Mutations in a minibinder against a putative pterin-4-alpha-carbinolamine dehydratase

The target was a putative pterin-4-alpha-carbinolamine dehydratase from Bacteroidota.

Target sequence: MKIYDKTTAQSLLAELKDWIFENDGIEKKFEFKNFNQALAFIVQVGLLAETKNHHPELYNIYNKVSIRLSTHDAKGVTDKDFDLAKAIEKLF

Starting binder: SVEARKVVQFADAAETGLNRLSGKVPLSDRAKRLFKDQIQFFYDNPDKLTLRQAHRILMEFLRRFSQ

Backbone model:
């Protein structure tokens, strides 16, 4: 497991569209056409997270989904966070 | 009822997500079973839930694996 400082994490975020570094984590807000499309996405994210044994903070209000990734034991951002973020991007 | 139909539509949306991802990446059998069971709960109990309750249950289900 590789642990990243803020500068390294921000550099790696340049490869991901609209993910930001905030509060020792990385996060992105997603917006969908409607509630049902947001729900389908959330289920897909949950399945990826369970399969990878690495779980995000998920927030959903209607057609909007917010995802925050961090590694609590590392007190920051790790390669597990970026691995999951990249997998999530392939769903969107 | 109108509310029960909304809960069924909610379950349909969640199942759509499960099916889409199942065709794209290998998923653990445990993850698939847990999500199928949770989705089936909504299908089995549409008259016992509001849409708000179903949404809360799903989000709590997802959150229980983050800790």

Every structure and binding outcome here came from prediction rather than measurement.

1. The starting binder served as the reference, meaning the best design so far, on which each variant was built. A14→W replaced a helix 1 alanine that grazed target V43. Predicted affinity was far lower. The variant could not be placed reliably on the target, perhaps because tryptophan needed more room than the site offered.

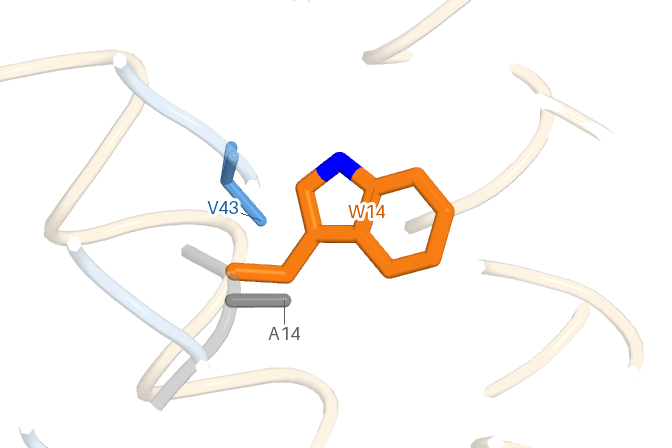
A14→W near target V43, with the old side chain in gray, the new one in orange and target residues in blue. The close-ups each come from a single predicted structure, whose polar contacts are dashed; some don't hold up in repeat predictions, and the text doesn't count them.

2. R30→Q changed a helix 2 arginine that formed a salt bridge with target E50. The outcome was a predicted loss of binding. Glutamine made no lasting contact with the target, suggesting that a shorter, neutral side chain could not replace the charge pair.

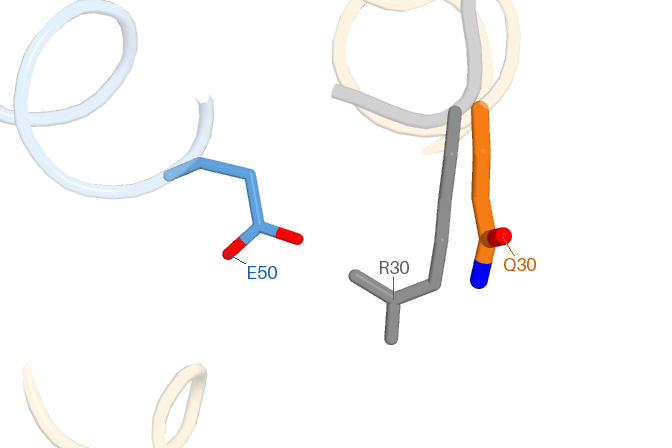
R30→Q beside target E50.

3. F35→L altered the binder's helix 2 phenylalanine, which lay against target V43, G46 and L47. The variant was modelled as a much weaker binder than the reference. Its position on the target was uncertain, leaving no contacts to explain the loss, though leucine's branched shape may have fitted poorly.

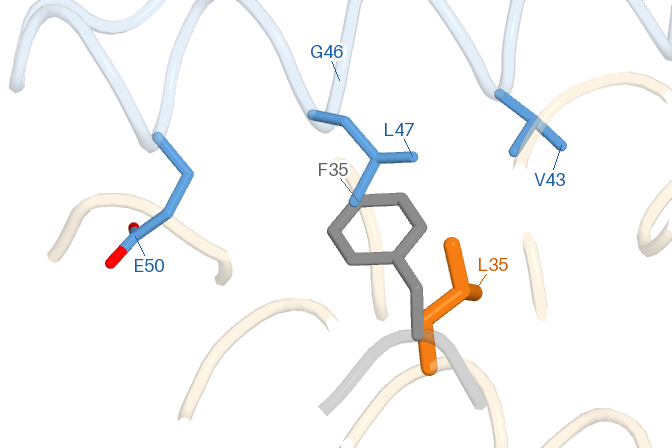
F35→L with target V43, G46, L47 and E50.

4. In A13→L + R20→K, the original alanine rested on target N36 and L39, while the arginine brushed target A40 and Q44. Computed affinity fell far below that of the reference. No convincing complex emerged. Crowding by leucine was plausible, but neither mutation was tested alone.

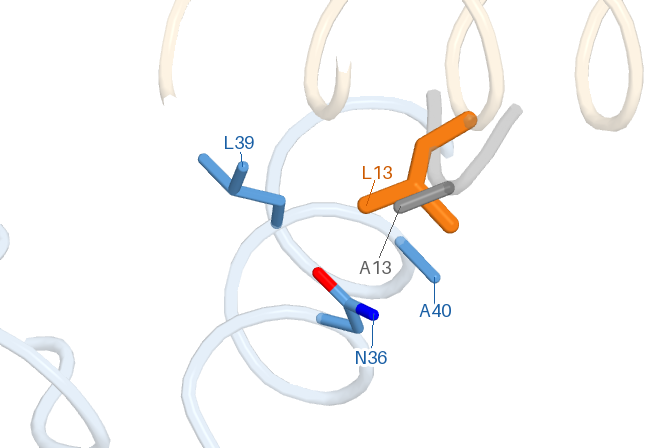
A13→L with target N36, L39 and A40.

5. L21→Y replaced a helix 1 leucine nestled against target Q44, L47 and L48. The result was a large loss of predicted binding. The binder found no well-defined placement, possibly because the long, rigid ring did not fit this largely aliphatic patch.

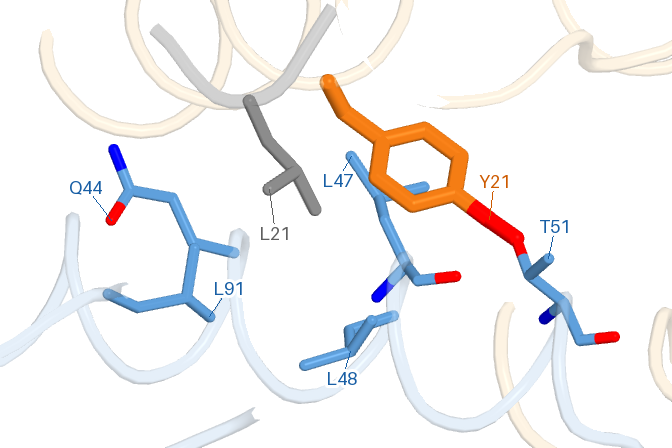
L21→Y among target Q44, L47, L48, T51 and L91.

6. L21→Q put glutamine in place of the same leucine, beside target Q44, L47 and L48. This variant was expected to bind much more weakly. The complex was again uncertain. Glutamine is close to leucine in size, so the likely cost was burying a polar amide against the target's leucines.

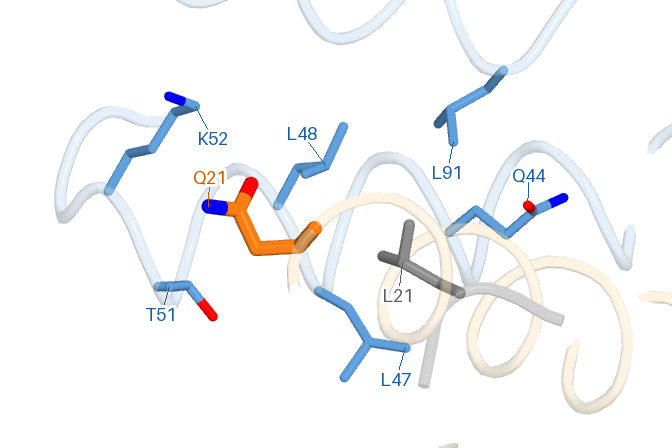
L21→Q laid onto the reference's pose, with target Q44, L47, L48, T51, K52 and L91.

7. R20→Q + R30→E changed two arginines, the first lightly touching target A40 and Q44, the second paired with target E50. Modelled affinity was far lower. No reliable binding arrangement appeared. The new glutamate may have repelled target E50, although the two mutations' effects could not be separated.

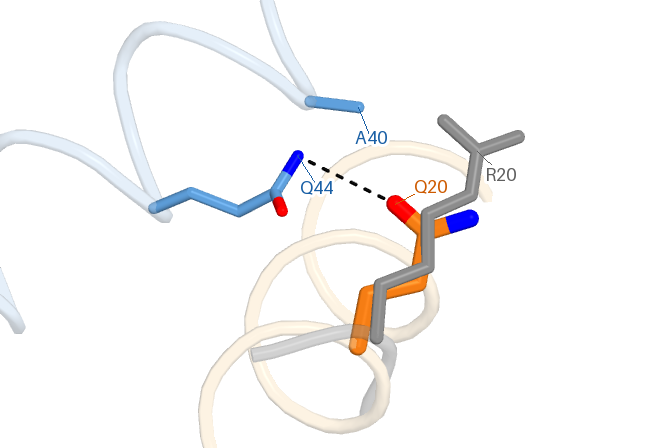
R20→Q near target A40 and Q44.

8. R30→S exchanged the partner of target E50 for a small polar residue. The outcome was a large predicted loss of binding. Serine held no stable target contact, so the missing salt bridge probably contributed. The contacts did not explain why serine cost more than glutamine had.

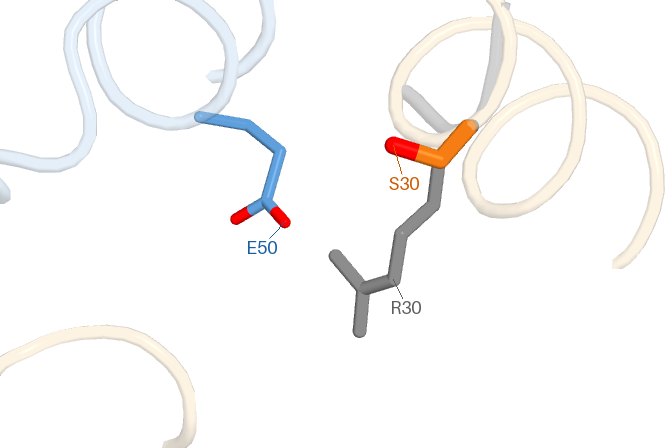
R30→S beside target E50.

9. M59→W replaced a helix 3 methionine that leaned on target strand residues L58 and N60. The variant was predicted to be by far the weaker binder. It had no dependable placement, perhaps because a rigid indole could not follow the surface as flexible methionine had.

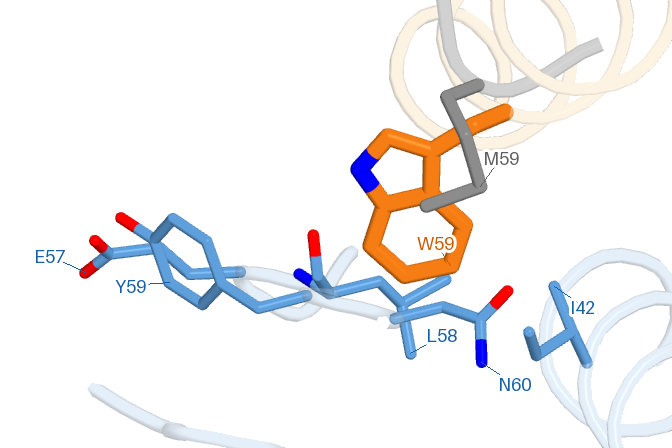
M59→W laid onto the reference's pose, with target I42, E57, L58, Y59 and N60.

10. L21→I swapped the leucine touching target Q44, L47 and L48 for its isomer. Predicted affinity was higher, and this variant became the reference. Isoleucine kept target Q44 and L47 and reached L91 instead of L48. Elsewhere, binder L58, F65 and S66 gained contacts with target L39, L47 and H55, respectively. Binder S28 lost its backbone hydrogen bond to target T51, and binder R30 and A31 let go of target E50. The different branching may have reseated the binder, with new packing outweighing the lost salt bridge.

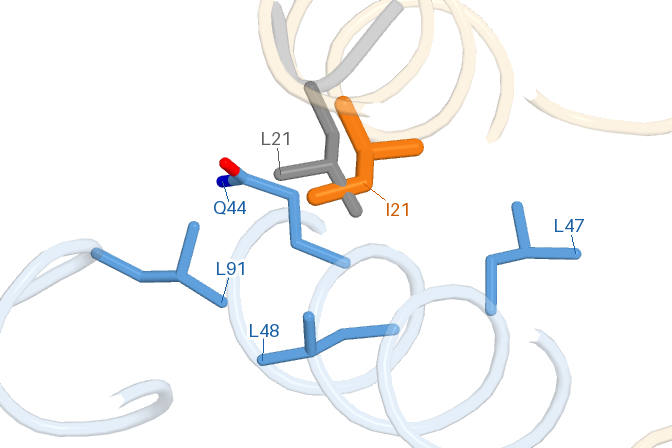
L21→I among target Q44, L47, L48 and L91.

11. K6→R changed a helix 1 lysine that had no persistent contact with the target. The outcome was no real change in computed binding, and the mutation was not kept. Arginine did not engage the target either, so preserving the charge away from the interface probably altered little.

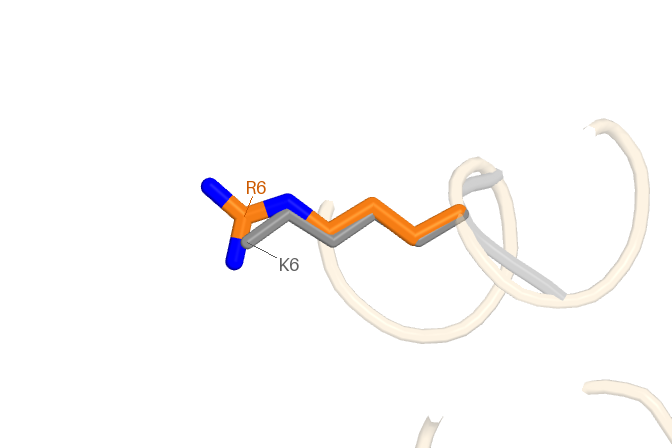
K6→R, with no target residue close enough to draw.

12. M59→R replaced the methionine, which in this reference touched target I42 and L58. The variant was modelled as a much weaker binder. No trustworthy complex formed. Burying a charge against two hydrophobic residues was probably costly, and together with the tryptophan result, this suggested a need for a slim, nonpolar side chain.

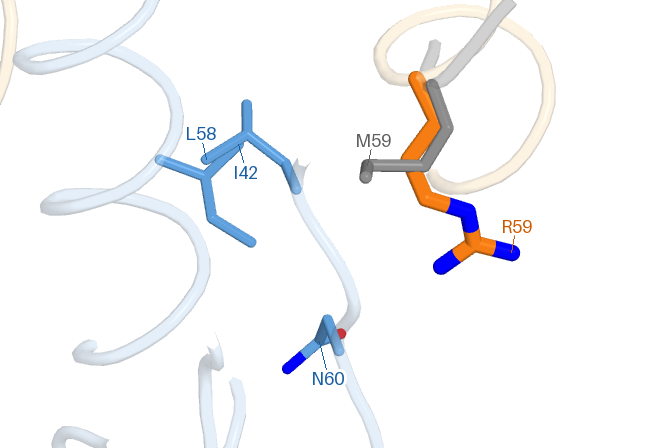
M59→R with target I42, L58 and N60.

13. F65→L + Q67→R changed a helix 3 phenylalanine lying on target L47 and E50, and the terminal glutamine, which had no regular target partner. Expected affinity was higher, and both mutations entered the reference. Leucine kept the ring's contacts, while arginine lay against target H55 and hydrogen-bonded to it. Binder A31 regained target E50, and binder M59 added target Y59 and N60. Binder A13 lost target L39, and binder S66 lost target H55. The arginine's reach may have helped, but neither mutation could be credited alone.

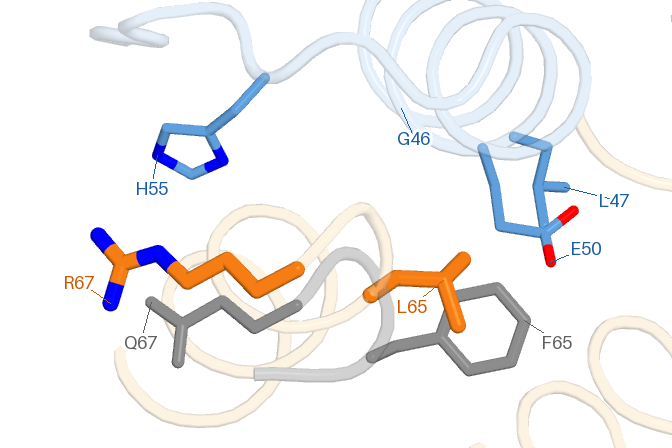
F65→L + Q67→R with target G46, L47, E50 and H55.

14. G17→N added a side chain where a helix 1 glycine skimmed target A40, V43 and Q44. The result was a large loss of modelled binding. The binder's placement became uncertain, suggesting that glycine had let the two helices approach more closely than asparagine could.

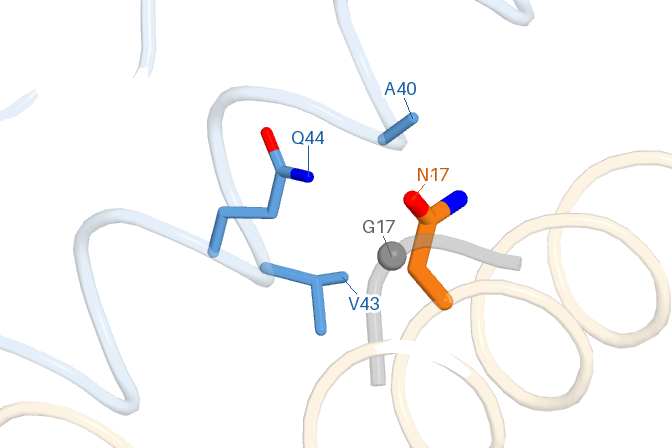
G17→N facing target A40, V43 and Q44.

15. G17→V placed a hydrophobic residue at that same glycine, opposite target A40, V43 and Q44. This variant was predicted to bind far more weakly than the reference. It too lacked a clear placement. With polar and nonpolar replacements faring alike, limited space was the likelier cause.

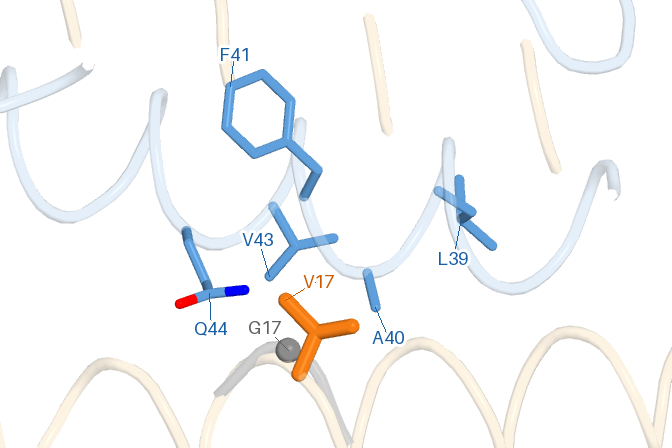
G17→V laid onto the reference's pose, with target L39, A40, F41, V43 and Q44.

16. L62→V shortened a helix 3 leucine that sat on target I42 and V43. Computed affinity was far lower. Valine reached only target I42. Binder H55 stopped packing against target N60, binder M59 lost target Y59, and binder R63 lost its backbone hydrogen bond to target H55, although binder A13 regained target L39. Valine's shorter reach and lower helix propensity may have unsettled helix 3.

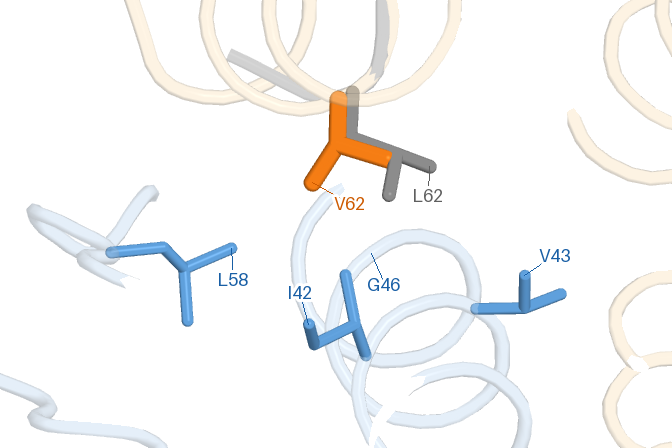
L62→V with target I42, V43, G46 and L58.

17. A14→F replaced the alanine that now lightly touched target L39 and V43. The outcome was a large predicted loss of binding. No credible complex emerged, and as with tryptophan, the ring probably crowded a tight space.

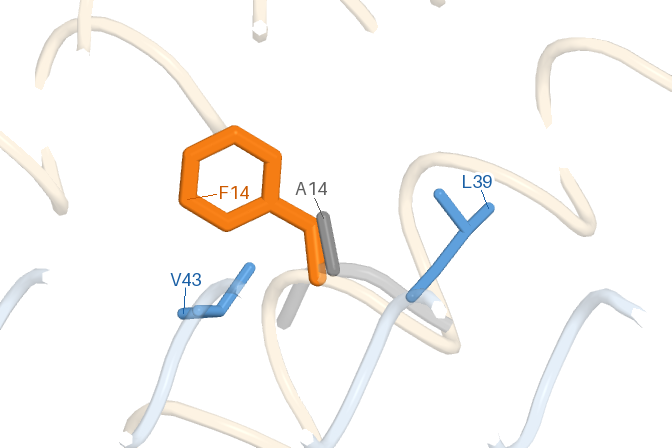
A14→F near target L39 and V43.

18. A13→L + A14→L enlarged neighbouring alanines, the first resting on target N36, the second brushing target L39 and V43. The variant was expected to be much the weaker binder. It could not be positioned with confidence. Crowding again seemed likely, though either leucine or both could have caused it.

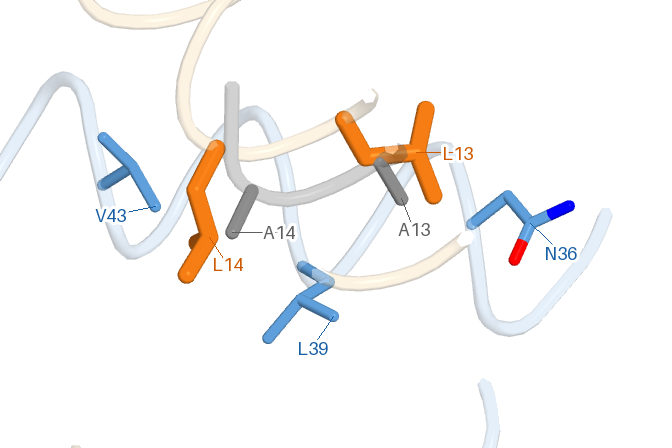
A13→L + A14→L with target N36, L39 and V43.

19. F35→A trimmed the binder's phenylalanine, which at this stage touched target V43 and L47. Predicted affinity was higher, and the mutation was kept. Alanine retained target L47, while binder A13 regained target L39 and binder L18 lost target L47. The small side chain may have allowed a closer fit that leucine did not. However, F35→L was tested on a different reference, and the contacts did not explain the opposite outcomes.

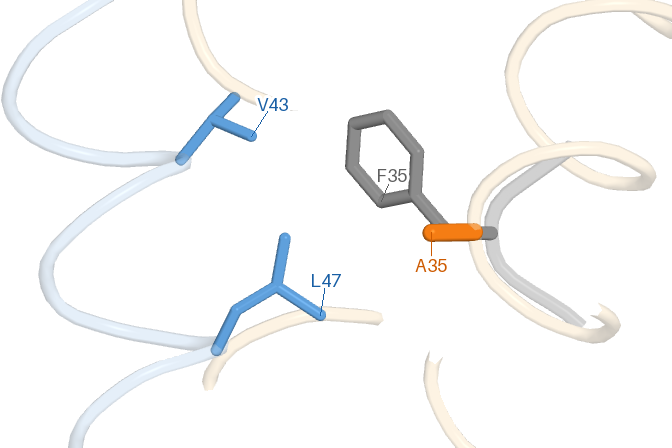
F35→A with target V43 and L47.

The best design overall carried L21→I + F35→A + F65→L + Q67→R. It was predicted to bind far better than the starting binder, with a confidently modelled interface.

Final binder: SVEARKVVQFADAAETGLNRISGKVPLSDRAKRLAKDQIQFFYDNPDKLTLRQAHRILMEFLRRLSR

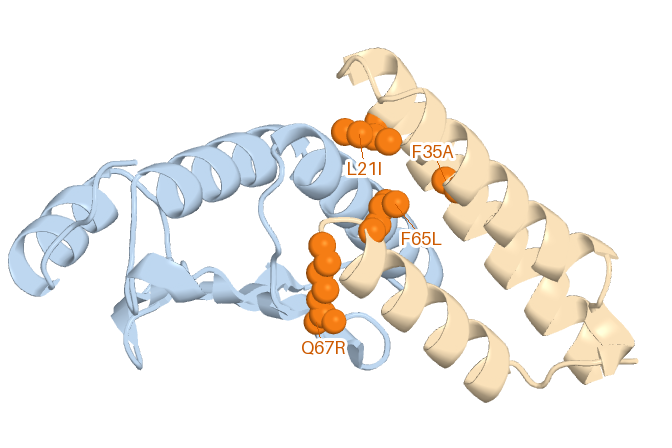
The whole final complex, with the target in pale blue, the binder in pale orange and side chains that differ from the start as orange spheres.

The predictions favored hydrophobic coverage of the target helix bearing F35, L39, I42, V43 and L47. Binder F10, I21, L27, L51, L58, M59, L62 and L65 supplied most of it. Among the side chains compared, the preferences were isoleucine at binder position 21, flexible methionine at 59 and leucine at 62. Alanine suited binder position 35, at least alongside the other retained mutations.

Around that core, the favored design placed polar partners. Binder H55 hydrogen-bonded to target N60, and binder R63, S66 and R67 to target H55. Binder S28 and R30 engaged target E50, with the salt bridge present again in the final complex.

The predictions also favored keeping binder A14 and G17 small, and probably A13, which was never changed alone. They argued against adding bulk to that face of helix 1, removing the positive charge at 30, shortening 62, or placing aromatic or polar side chains at 21 and 59.